Q: What is the target, and where does the binder sit on it?

A: The target is the chemotaxis protein CheY from Endozoicomonas. The site combines a helix bearing acidic and hydrophobic side chains with neighboring loops. A 71-residue minibinder covers it with the first two of its three helices. All structures here are computed, and each outcome reflects a model's assessment of the interface rather than a measurement.

Q: Here is the target sequence: MGTASPPLVTILYAEDDEDIRSIVEITLQNFSDFRLIICNGGGEAIKMADKSSPDMVLLDVMMPDVDGITVLKALKQREDFQNVPIVLMTAKVQKHEIEQFKALGAIDVIVKPFDPITLADQLTAIWNQYHTGHHPG

And here is the starting binder, our initial template: SEKLMKKAFRFLRKGLLKIFAQSLGKEELQKKIREKVALFSKVFAKLVASEAAGEGDDAEQERLFQAAKDQ

Predicted structure:
């Protein structure tokens, strides 16, 4: 009997821009059955992380209260988040910055604008790759 | 240019909300979303290019693209 990836159910999502936040919400509602914990900033993301057990965290990098890199570092120090993949979203990034984000613990980086039709599939692919990395079973 | 990017995202949000509000079949829904995203991506790529690029060959190509777009 082989191993199967667990389902991706709950995503904690933080984004301060209301238009981008709405785009991601409506997109995932129409193309997935994900449960979204939607936060309007980095401070709320940290607070909601204390109250929930998300499967994946999706963070915008540029947030004025607590930026996504700071949230990433804070969550990666927690034992209960060691096995929670964290994905960053950013509007502009150079290749060396992507490598820096991954070195800090981000599993992947999504560059805006994202494709609304494929975002859910992209997140699912990241999740499946995380669970099938160097342990193919 | 930051104001223009914000306007572009607001435009995309409004367009997507209208498309999702319609009771469309899956193929027609995706077709309309692709059309809206293609338009948005052209505008967004132009805004990103103008913000990142300096003057020179890239700036001249951007100027020619603007002129062709305006007729």
């Amino acid at each position: 009997m082989g191993t199967a990836s667990p389902p991706l159910v709950t995503i904690l999502y933080a984004e301060d821009d209301e238009d981008i936040r709405s785009i991601v919400e409506i997109t995932l509602q129409n193309f997935s059955d994900f449960r979204l914990i939607i936060c309007n900033g980095g401070g709320e993301a940290i607070k909601m992380a204390d109250k929930s057990s998300p499967d994946m965290v999706l963070l915008d990098v540029m947030m004025p209260d607590v930026d996504g890199i700071t949230v990433l570092k804070a969550l990666k120090q927690r034992e209960d988040f060691q096995n929670v993949p964290i994905v960053l979203m950013t509007a502009k990034v150079q290749k060396h910055e992507i490598e820096q984000f991954k070195a800090l613990g981000a599993i992947d980086v999504i560059v805006k604008p994202f494709d609304p039709i494929t975002l859910a599939d992209q997140l699912t692919a990241i999740w499946n790759q995380y669970h099938t990395g160097h342990h193919p079973g | 240019s930051e104001k223009l990017m914000k306007k572009a995202f607001r435009f995309l949000r409004k367009g997507l909300l209208k498309i999702f509000a319609q009771s469309l079949g899956k193929e027609e829904l995706q077709k309309k979303i692709r059309e809206k995203v293609a338009l948005f991506s052209k505008v967004f790529a132009k805004l990103v290019a103008s913000e990142a690029a300096g003057e020179g060959d890239d700036a001249e190509q951007e100027r020619l693209f603007q002129a062709a777009k305006d007729q």

What does the binder mutation F44->Y do?

A: The design is predicted to bind much more tightly and becomes the template. Either ring, on helix 2, rests against target P113, and the added hydroxyl has no evident partner. Elsewhere, binder M5 gains target K112 and P113, and binder F9 gains target I23, while two salt bridges disappear. The benefit may come from helix 1 seating differently.

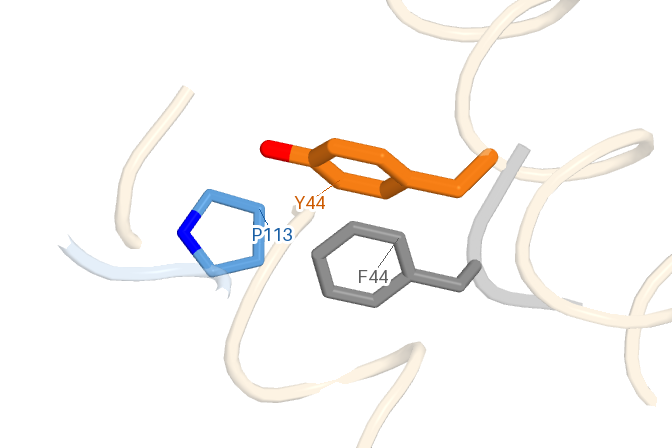
F44->Y beside target P113, with the old binder laid onto the new pose, the old side chain gray, the new one orange and target residues blue. The close-ups each come from a single predicted structure, whose polar contacts are dashed; the description keeps to bonds found in a majority of the models.

Q: What about R13->K + L17->Y?

A: This pair on helix 1 ranks worse and is dropped. Lysine keeps the salt bridge to target D19 but loses arginine's bridge to E18 and hydrogen bond to S22. Tyrosine lies against target S22 and I26, while binder M5 loses its loop contacts. This design alone cannot apportion the blame.

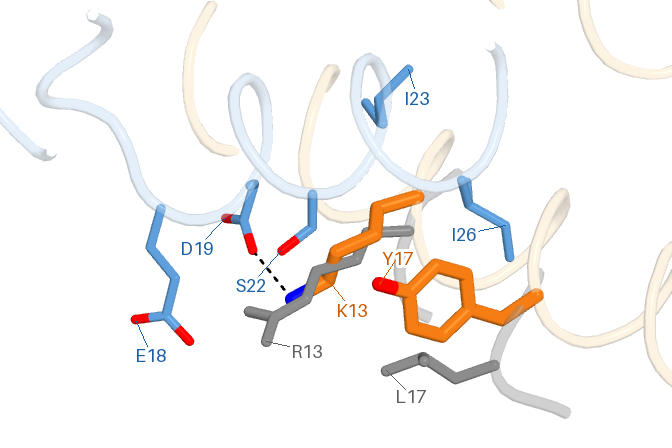
R13->K + L17->Y with target E18, D19, S22, I23 and I26.

Q: How does M5->I fare?

A: It is predicted to be strongly deleterious, so methionine stays. From helix 1, methionine reaches target K112 and P113, whereas isoleucine meets A91 and P113. A shorter, branched side chain may fit this loop less well than a long, flexible one.

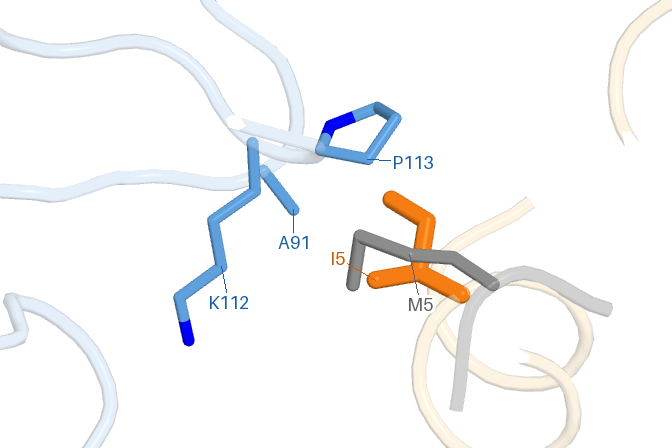
M5->I with target A91, K112 and P113.

Q: And Q30->F, on helix 2?

A: The design ranks far worse, and the template stands. Glutamine hydrogen-bonds to the backbone of target N30 and leans on F31. Phenylalanine cannot make that bond, a plausible cause, but the variant's placement is too uncertain to describe its contacts.

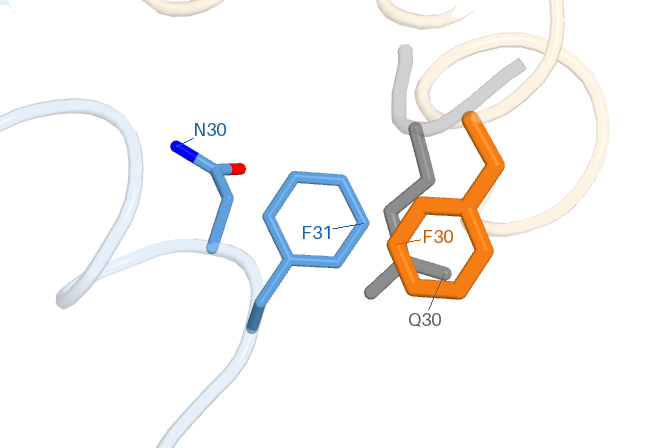
Q30->F near target N30 and F31, with the variant laid onto the earlier design's pose.

Q: What happens with K26->Y?

A: Predicted binding is much weaker, so lysine remains. This helix 2 residue only grazes target N30, and tyrosine finds no lasting partner. Farther away, despite some new contacts, binder M5 loses target K112 and P113, and binder F9 loses target F114. The damage may therefore be indirect.

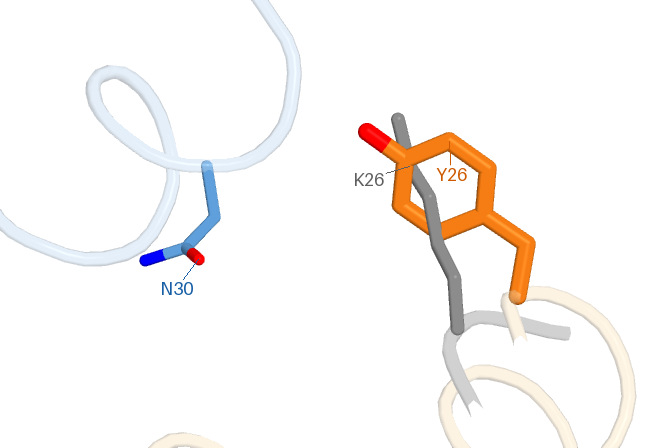
K26->Y near target N30, with the old binder laid onto the new pose.

Q: What does L17->Y do alone?

A: It ranks worse and is not kept. Leucine just brushes target I26, while tyrosine presses against S22 and I26. The pose shifts, with binder M5 losing its loop contacts and binder F9 losing target I23, so the larger ring seems to buy local contact at a cost elsewhere. It could explain the earlier pair's result, leaving the effect of R13->K unknown.

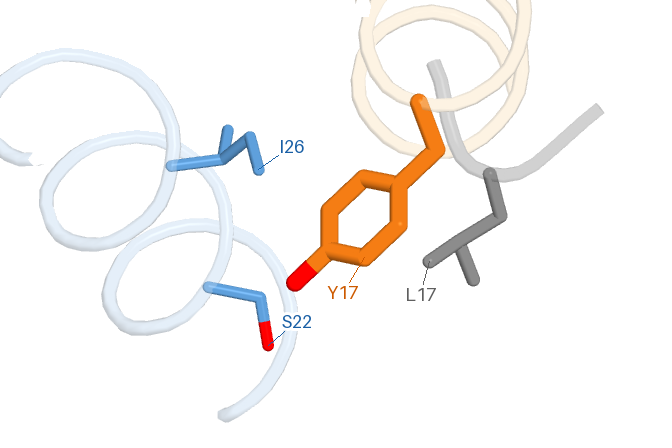
L17->Y with target S22 and I26.

Q: How about S23->G?

A: This mutation is predicted to be beneficial and joins the template. It lies in the loop between binder helices 1 and 2, where neither residue holds a target contact, so contacts do not explain the gain. Glycine's backbone freedom might ease the turn.

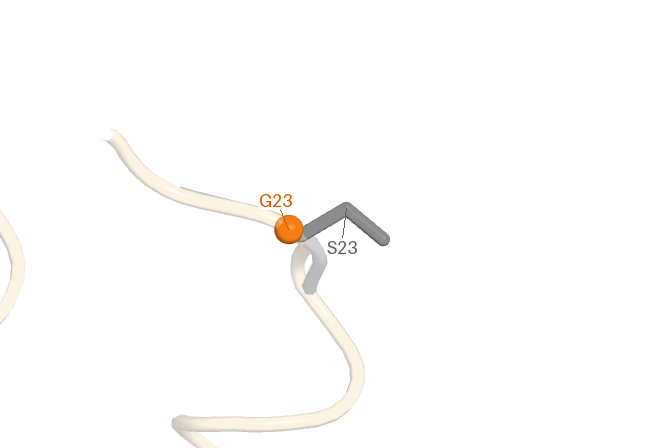
S23->G, with no target residue close enough to be drawn.

Q: What comes of I33->L?

A: Tighter binding is predicted, and leucine is carried forward. It retains this helix 2 position's contacts with target N30 and F31 and adds I26. Moving the branch farther from the backbone apparently lets a side chain of the same size fit this largely hydrophobic patch better.

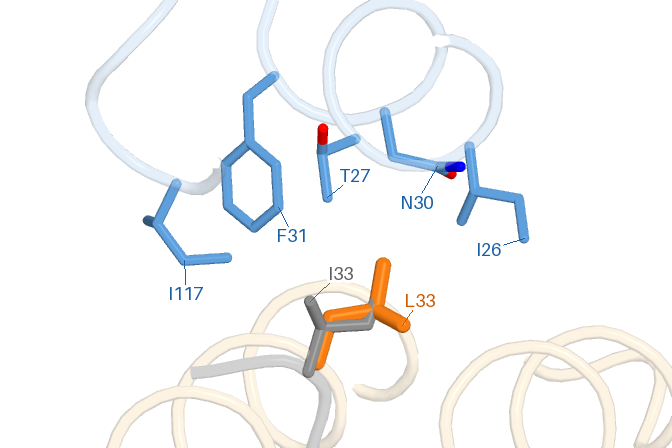
I33->L with target I26, T27, N30, F31 and I117.

Q: And F20->V + K69->V?

A: The design ranks better, so both mutations enter the template. On helix 1, phenylalanine skims target I26 and N30, and valine skims only I26. Binder position 69, on helix 3, has no persistent target contact either way. The ring appears dispensable, but the contacts offer no clear cause, and neither mutation can be credited alone.

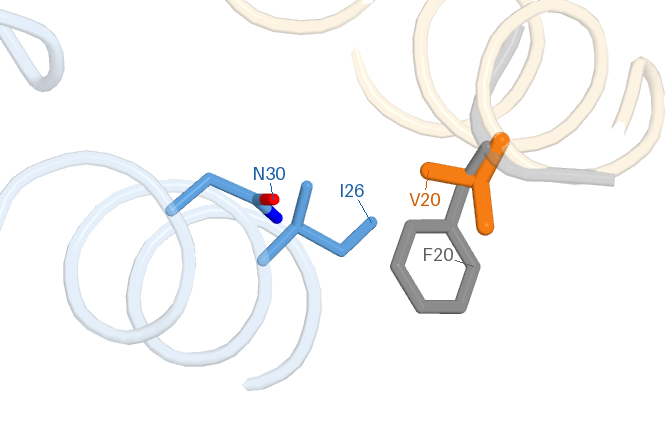
F20->V with target I26 and N30.

Q: What is the effect of E2->D?

A: It is predicted to be neutral, leaving the template unchanged. Glutamate, at the start of helix 1, has only glancing contact with target A91 and K92. The shorter aspartate gives that up, which suggests it contributes little.

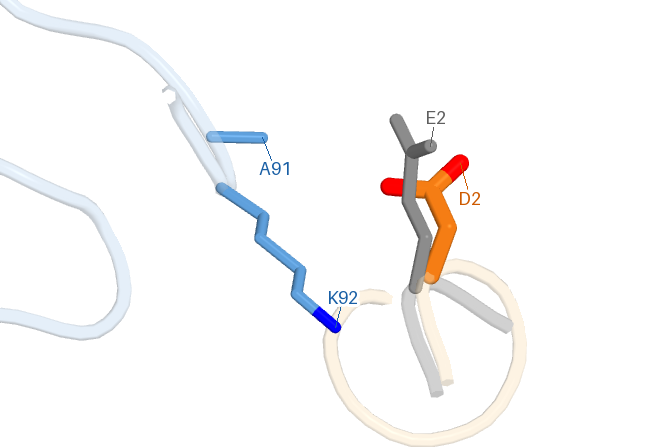
E2->D with target A91 and K92.

Q: How does Q61->E compare?

A: It ranks about the same and is not adopted. Neither side chain engages the target from this helix 3 position, so the added charge probably has little to act on.

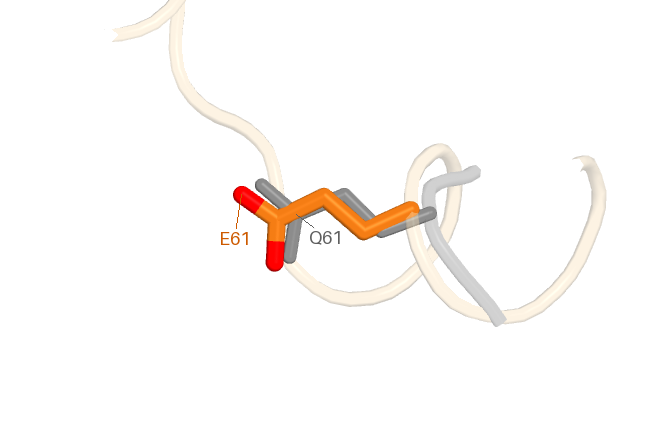
Q61->E, with no target residue near enough to show.

Q: What about L29->K?

A: The design is predicted to bind more weakly, so leucine stays. Both residues touch target N30 from helix 2, and lysine adds a hydrogen bond to it. Binder K6 and L16 also gain contacts, but binder L33 loses target I26. That lost packing may matter more, since an exposed hydrogen bond must compete with water.

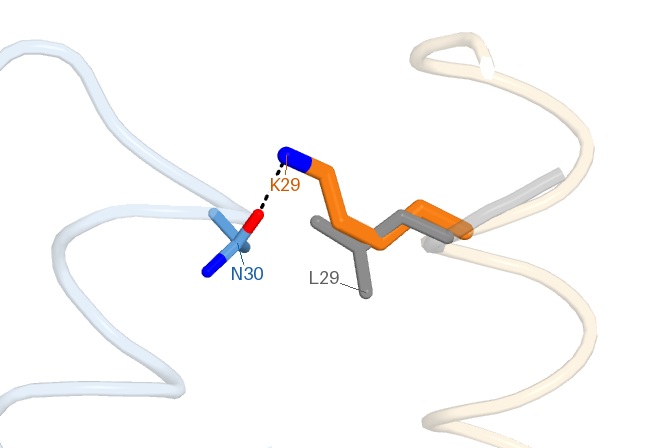
L29->K beside target N30.

Q: What does F9->L do?

A: Predicted binding is essentially unchanged, and the template keeps phenylalanine. From helix 1, the ring spans target I20, I23, P113 and F114, while leucine holds only I20 and I23. Binder M5 also loses target K112, and binder Y44 loses target P113, so those contacts are not individually essential. New packing between binder L16 and target I26 may compensate.

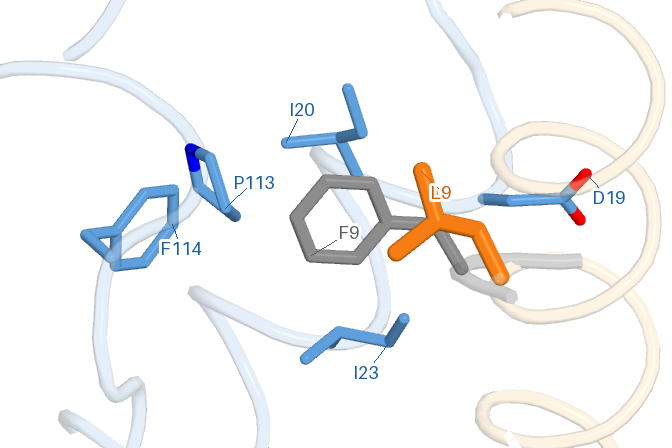
F9->L with target D19, I20, I23, P113 and F114.

Q: And R13->H?

A: The design ranks level with the template, which retains arginine. Histidine gives up the salt bridges to target E18 and D19, but hydrogen-bonds to D19 and S22 and still lies against I23. Binder K6 gains a salt bridge to target D17. Hydrogen bonding with packing seems an adequate substitute here, perhaps helped by that new bridge.

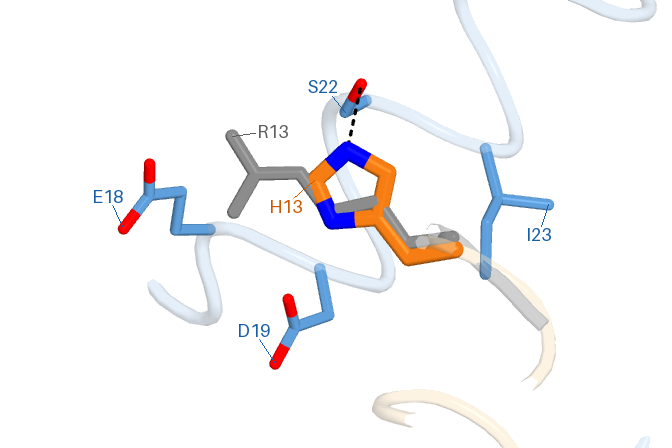
R13->H with target E18, D19, S22 and I23.

Q: How does F9->I fare?

A: It ranks far worse and is discarded. Isoleucine touches only target D19, losing all of the ring's hydrophobic partners, and binder M5 comes away from target K112 and P113. Since leucine is tolerated, losing the ring cannot be the whole reason. Branching next to the backbone probably keeps isoleucine from settling against target I20 and I23.

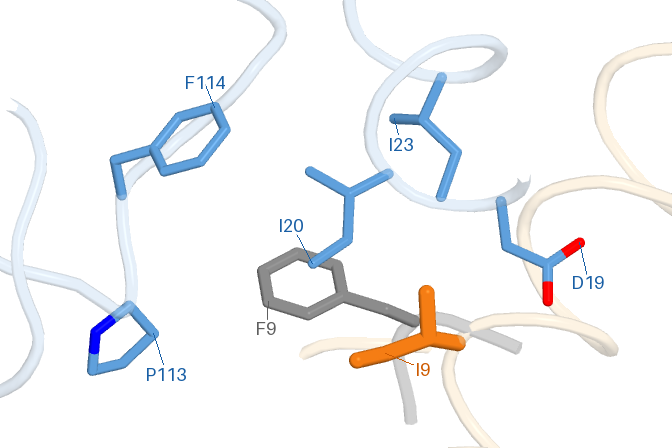
F9->I with target D19, I20, I23, P113 and F114.

Q: What happens with R63->E?

A: The prediction is neutral, and the template stays. Neither residue makes a sustained target contact from helix 3, which likely explains why even a charge reversal is tolerated.

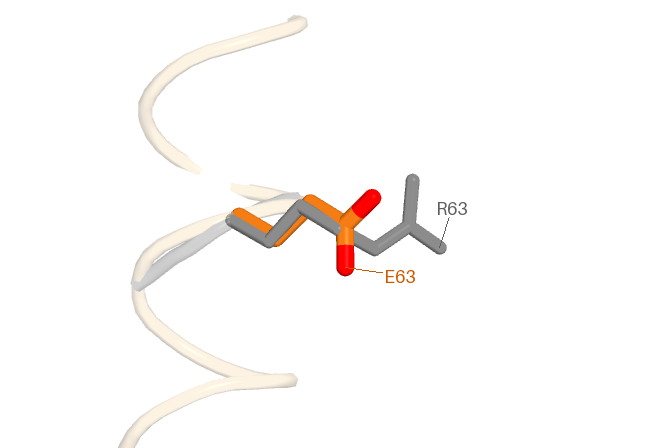
R63->E, with no target residue close enough to appear.

Q: Which design ranks best overall?

A: The one carrying F20->V + S23->G + I33->L + F44->Y + K69->V. It is predicted to bind much more tightly than the start, and its interface is modelled with confidence.

Its sequence is: SEKLMKKAFRFLRKGLLKIVAQGLGKEELQKKLREKVALFSKVYAKLVASEAAGEGDDAEQERLFQAAVDQ

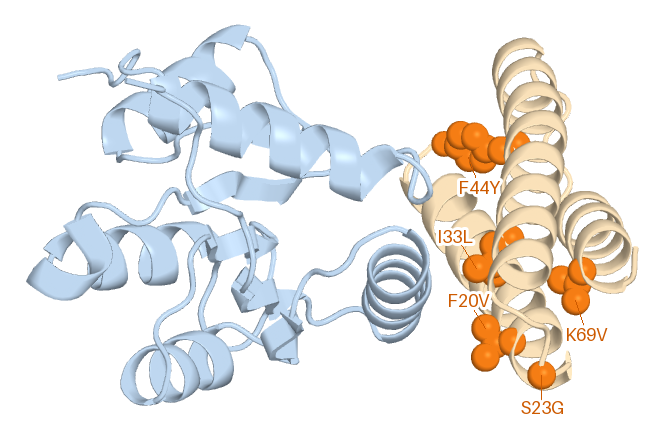
The whole final complex, with the target pale blue, the binder pale orange and side chains that differ from the start as orange spheres.

Q: What does this target want from a binder?

A: The predictions favor hydrophobic side chains shaped to cover both the target helix and the loop around target P113. On binder helix 1, that means methionine over isoleucine at 5, and phenylalanine or leucine at 9 to reach target I20 and I23. Binder L12, L16 and L17 continue the strip along target I23 and I26. Binder position 13 suits arginine or histidine, both able to bond with target D19 and S22.

On binder helix 2, they favor leucines at 29 and 33 around target N30, glutamine at 30 to bond with that residue's backbone, and tyrosine at 44 beside target P113. Binder R34 and V37 cover target I117, though neither is varied. Glycine is preferred at binder position 23, and the valines at 20 and 69 are supported only as a pair.

The binder changes to avoid are isoleucine at 5 or 9, tyrosine at 17 or 26, phenylalanine at 30 and lysine at 29, while the charge changes on helix 3 make little predicted difference. An extra local contact is no guarantee of a better rank when packing is lost elsewhere.